Student: The target is a UspA-like universal stress protein from Slackia heliotrinireducens: MIYNHILVPYDGSDLSQKALFTALDYINMYDPKITVLNVEESDTSKYMFLQAAQASGFGQDPMRTFEEGEVSEELIKDIEQTFGPIDGRFNVVQMTGKPDQVICEYVDSHNVDLIIMGCRGLGAVRAAFGSVSTAVLRGANCPIFIIK

The starting minibinder is: DDEEVIEGEQVIIRDENGKILVESKDDATLIIKGDILRVIYTDKNGEEKEFELDFSDDKPFSILAHNLKKN

Where do they meet?

Tutor: The binder's sixth strand pairs with the target strand around Ile144 and Ile146, ending near target Lys148. Other binder residues reach the target's Phe129 loop and the helix carrying Leu137 and Arg138. All structures and binding effects here are predicted from modelled interfaces, not measured.

Student: Binder Lys59 makes a backbone hydrogen bond to target Lys148, and binder His66 rests against target Cys142 and Pro143. How would K59E with H66K change the interaction?

Tutor: It is predicted to weaken it. No reliable pose emerges, so contacts can't explain why. The starting design remains the parent sequence, our best so far.

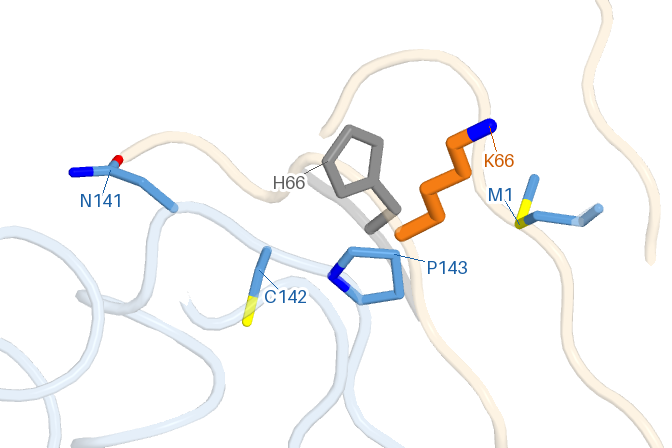
H66K near target Cys142 and Pro143, with the old side chain gray, the new one orange and target residues blue. The close-ups each come from a single predicted structure, whose polar contacts are dashed; the text goes by what most predictions agree on, which may be fewer bonds.

Student: Binder Glu4 touches target Thr134 and forms a salt bridge with Arg138, while binder Ile63 and Ala65 pair with the target strand. What is the impact of E4N, I63E, A65P and H66K together?

Tutor: Negative in the prediction, with no dependable pose. Proline lacks the backbone NH used in strand pairing, making it a suspect, but the other mutations may contribute.

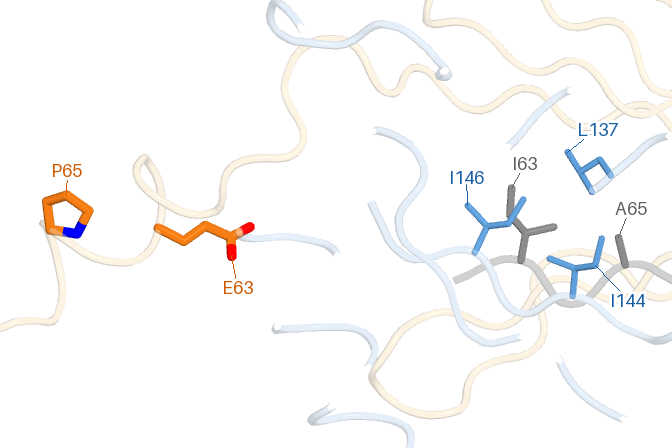
I63E and A65P laid onto the parent's pose, near target Ile144 and Ile146.

Student: Binder Ile6 touches target Leu137 and Arg138, and binder Phe55 touches target Phe129 and Lys148. Binder Lys70 hydrogen-bonds to target Arg138's backbone. Do I6Y, F55Y, A65W and K70D improve recognition?

Tutor: No, predicted recognition is about unchanged, so the parent stays. Binder Tyr55 keeps both partners, Tyr6 keeps only Arg138, and Asp70 disengages. Binder Trp65 stays paired and reaches target Leu137, while binder Asn67 gains hydrogen bonds. Gains and losses may cancel.

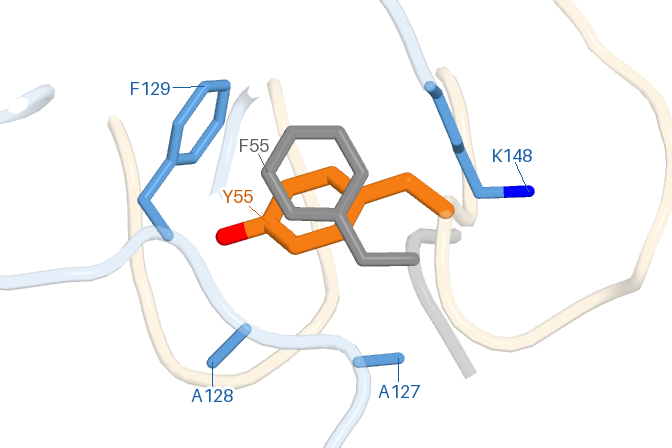
F55Y beside target Phe129 and Lys148.

Student: Binder Pro60 grazes target Lys148, and binder Ile63 pairs with target Ile146. How does P60E with I63S compare with the parent?

Tutor: Its predicted affinity falls far short, and its placement is uncertain. Serine favors strands less than isoleucine does, and losing proline may loosen the loop; either could matter.

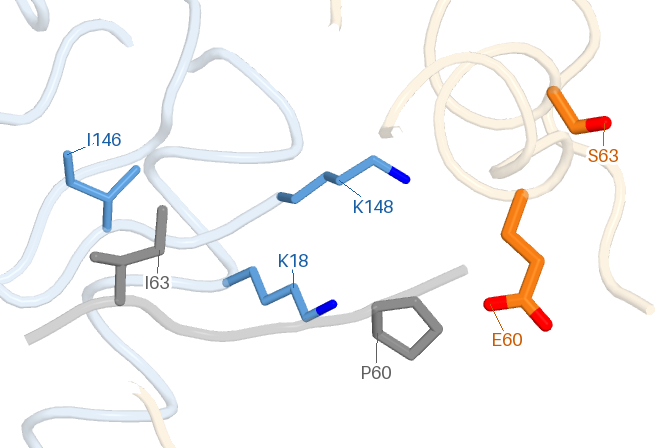
I63S and P60E laid onto the parent's pose, near target Ile146 and Lys148.

Student: Binder Asp27 has no steady partner, and binder Ser62 touches target Phe145. Do D27E and S62T, combined with K59E and H66K, make the binder stickier?

Tutor: Yes, stickier in the model, and all four enter the parent sequence. Binder Glu27 stays free, Glu59 keeps its backbone bond, and Thr62 still meets Phe145. Binder Lys66 touches target Met1 and Pro143, which binder Leu64 leaves. K59E and H66K alone fared worse, so D27E, S62T or both apparently make the difference, perhaps through threonine's preference for strands.

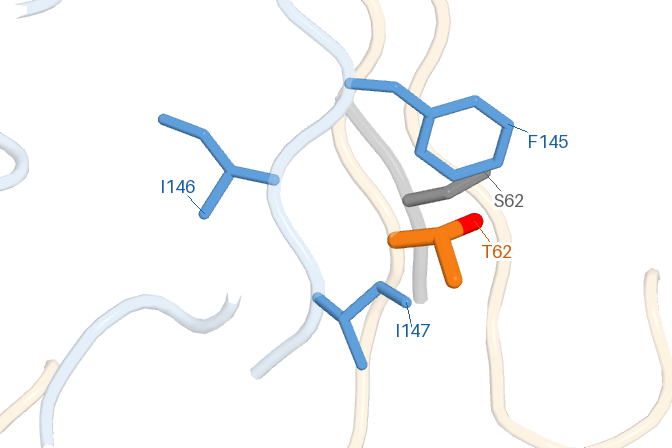
S62T beside target Phe145.

Student: Binder Phe51, in the fifth strand, makes no steady target contact. F51L would impair recognition. True?

Tutor: True, predicted recognition drops sharply, and no convincing pose remains. The contacts don't explain this.

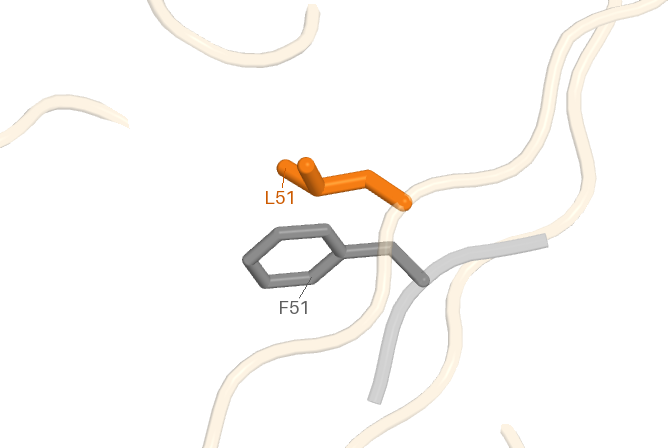
F51L, with no target residue close enough to draw.

Student: Binder Phe55, in a loop, now nestles against target Cys119, Phe129 and Lys148. How would F55Y alone change the interaction?

Tutor: It is expected to weaken it greatly, leaving no reliable pose. The hydroxyl may be awkward to bury here, though tyrosine was tolerated in the earlier combination, so context seems to matter.

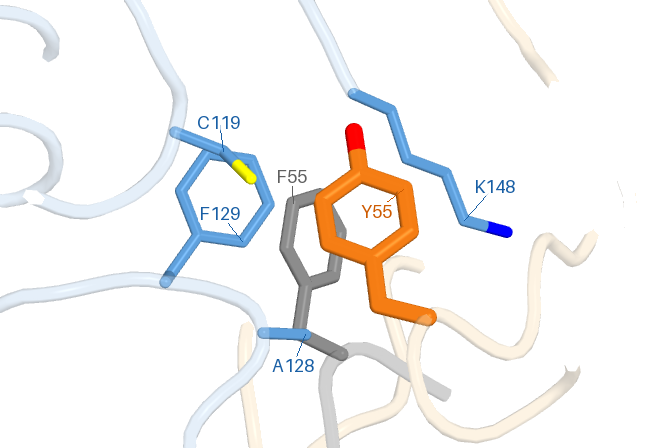
F55Y near target Cys119, Phe129 and Lys148.

Student: And the impact of F55M, at that same contact?

Tutor: Negative in the model, though less severe. Binder Met55 keeps all three partners. A flexible nonpolar chain probably fills the space less well than a flat ring.

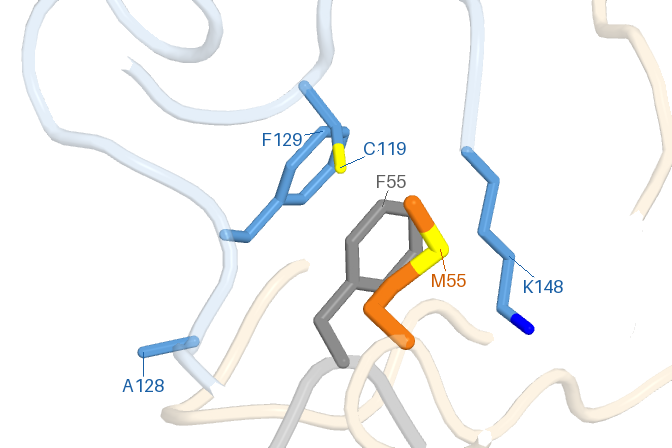
F55M near target Cys119, Phe129 and Lys148.

Student: Binder Ile6, in the first strand, lies against target Leu137 and Arg138. Does I6F improve recognition?

Tutor: No, predicted recognition is much worse, with no trustworthy pose. The ring may fit poorly in this parent, although Tyr6 was accommodated alongside other mutations.

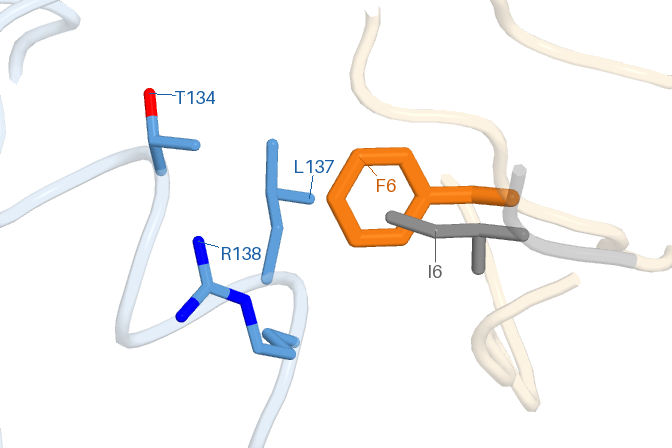
I6F near target Leu137 and Arg138.

Student: Binder Ile32 touches target Phe129, and binder Asp58 brushes target Arg126 and Lys148. How does I32T with D58E compare?

Tutor: Far below the parent in predicted affinity, without a settled pose. A smaller, polar threonine may suit Phe129 poorly, but D58E could share the blame.

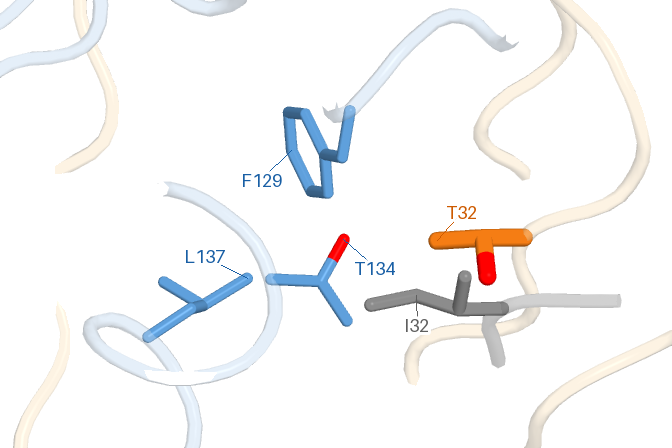
I32T near target Phe129, Thr134 and Leu137.

Student: Binder Asp35 touches target Ala128, binder Asp54 and Pro60 skim target Lys148, and binder Leu64 meets target Phe145. Do D35F, D54Y, P60W and L64Y make it stickier?

Tutor: No, far less sticky by prediction, with no clear placement. Four added aromatic side chains may crowd the interface, but none can be singled out.

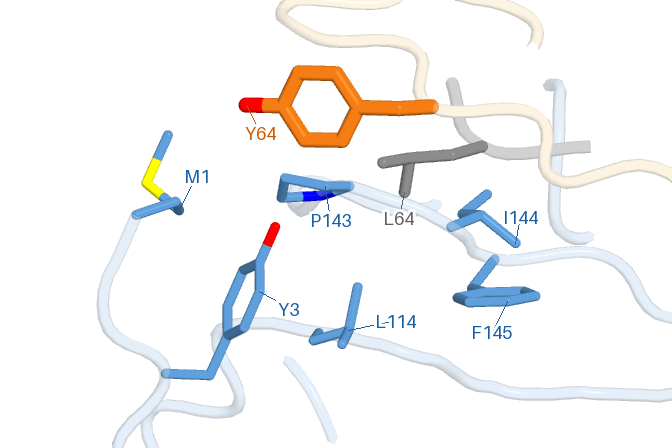
L64Y near target Pro143 and Phe145.

Student: Binder Gly8 and Glu9, in the first strand, lack steady partners. G8K with E9M would impair recognition. True?

Tutor: Not true; predicted recognition improves, and both join the parent sequence. Binder Lys8 stays free, while Met9 takes over target Leu137 from Ile6. Target Arg138 trades its salt bridge from binder Glu4 to Glu7 and also touches binder Val5. Methionine's nonpolar contact may help, as may replacing a flexible glycine in a strand.

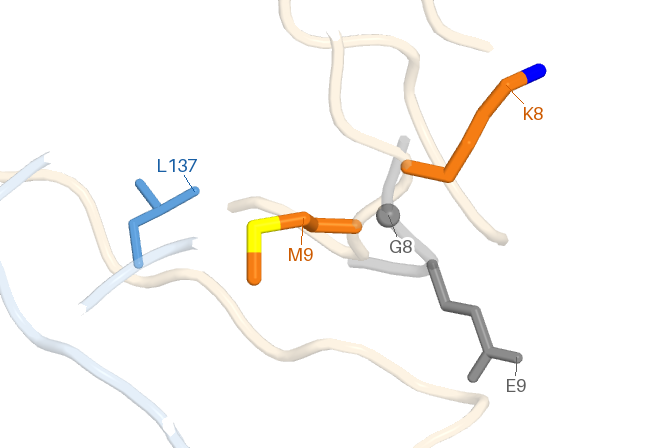
E9M and G8K near target Leu137, with the old binder laid onto the new pose.

Student: Binder Ala65 pairs with target Ile144 through the backbone. How would A65M change the interaction?

Tutor: It is predicted to weaken it greatly, leaving the pose unresolved. Size alone is an unconvincing explanation, since tryptophan fitted here in another combination.

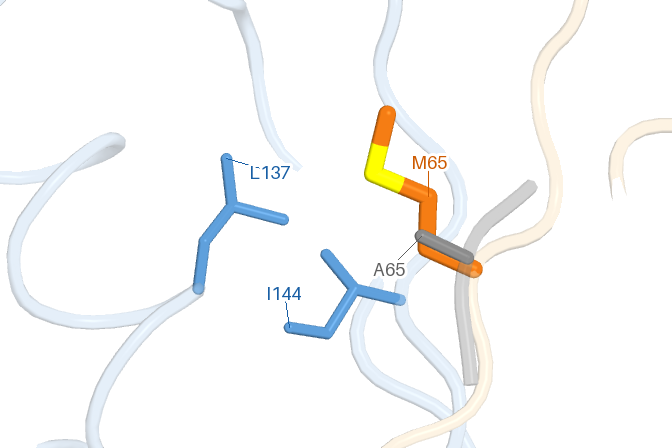
A65M near target Leu137 and Ile144.

Student: Binder Phe61 leans on target Lys148 and pairs with its backbone. What is the impact of F61E?

Tutor: Strongly negative in the prediction. Binder Glu61 only grazes Lys148, and binder Asp57 loses its backbone bond there. New contacts from binder Ile32 and Ile63 don't compensate. A ring along the lysine's hydrocarbon stem seems more useful than an opposite charge.

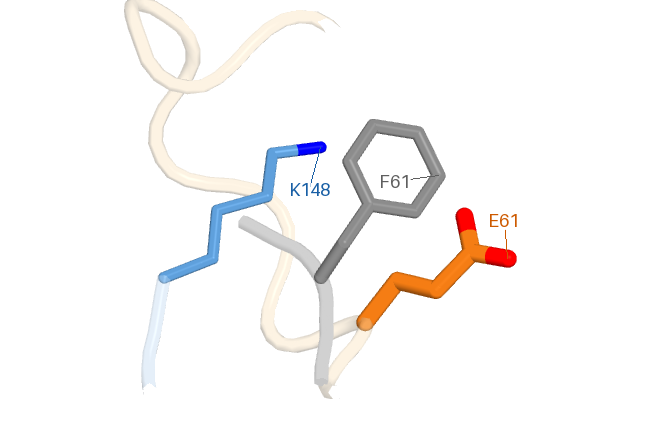
F61E beside target Lys148.

Student: Binder Leu64 rests on target Phe145. Does L64V improve recognition?

Tutor: No, predicted recognition holds steady, so leucine stays. Binder Val64 still meets Phe145, suggesting a smaller nonpolar side chain suffices. Target Arg138 switches its salt bridge back to binder Glu4.

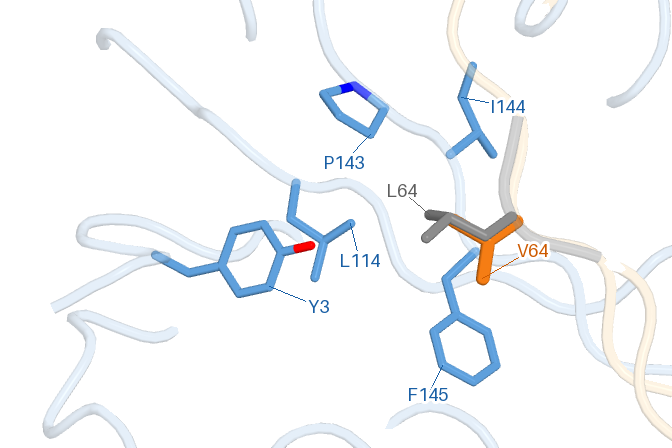
L64V near target Pro143 and Phe145.

Student: Binder Glu7 bridges to target Arg138, and binder Pro60 grazes target Lys18 and Lys148. Binder Phe61 and Thr62 meet target Lys148 and Phe145, respectively. How does the variant with E7I, P60N, F61D and T62Y compare?

Tutor: Its expected affinity falls far short, with no credible pose. F61D echoes the costly F61E, and E7I removes a salt bridge, but their effects can't be separated.

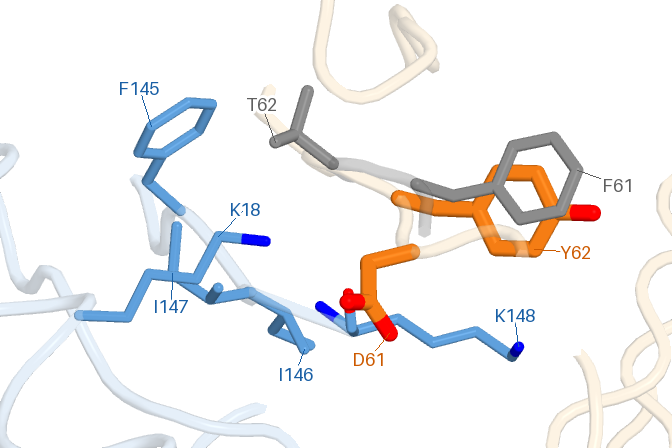
F61D and T62Y laid onto the parent's pose, near target Phe145 and Lys148.

Student: Binder Phe51 still has no steady partner. Does F51L make the current parent stickier?

Tutor: Yes, stickier by prediction, so it is kept. Binder Leu51 has no steady contact either. Target Arg138 bridges to binder Glu4 instead of Glu7 and gains a backbone bond from binder Val5, but L64V made those shifts without benefit. The contacts leave the gain unexplained. Since F51L fared badly before G8K and E9M, its effect apparently depends on background.

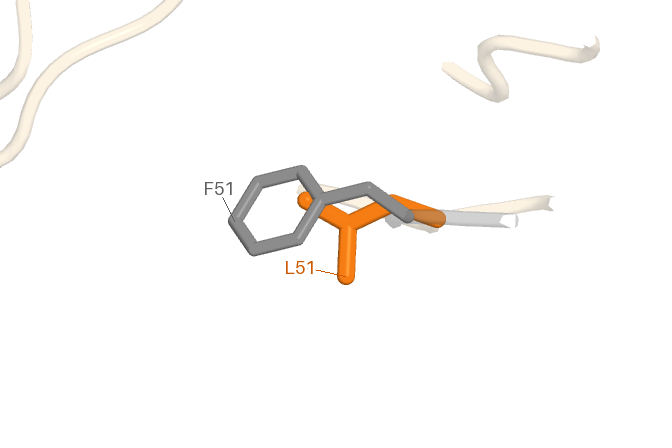
F51L, with no target residue near enough to show.

Student: Which design is best overall?

Tutor: This one, carrying G8K, E9M, D27E, F51L, K59E, S62T and H66K: DDEEVIEKMQVIIRDENGKILVESKDEATLIIKGDILRVIYTDKNGEEKELELDFSDDEPFTILAKNLKKN

It is predicted to bind far better than the start, with a confidently modelled interface.

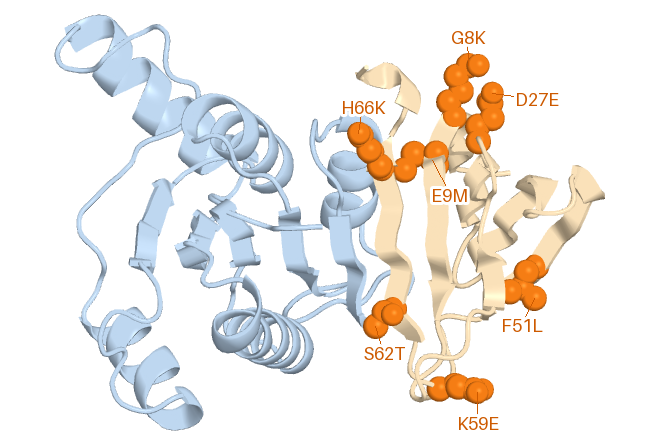
The final complex, with the target pale blue, the binder pale orange and side chains differing from the start as orange spheres.

Student: What does this target want from a binder?

Tutor: The predictions favor a strand whose binder positions 61, 63 and 65 pair with target Lys148, Ile146 and Ile144. They favor phenylalanine at 61, isoleucine at 63 and alanine at 65, with threonine at 62 and leucine or valine at 64 against target Phe145.

Around target Phe129, they favor nonpolar binder residues, particularly Phe55, alongside Ile32. Target Leu137 suits a nonpolar neighbor such as binder Ile6, while target Arg138 and Lys148 take acidic partners, binder Glu4 and Asp57.

They disfavor an acid at 61 and, as single mutations, Tyr55, Met55, Phe6 and Met65. Proline or polar replacements at the pairing positions look risky, though that evidence comes mostly from combinations. Even a position away from the interface, like 51, needs judging in its own parent sequence.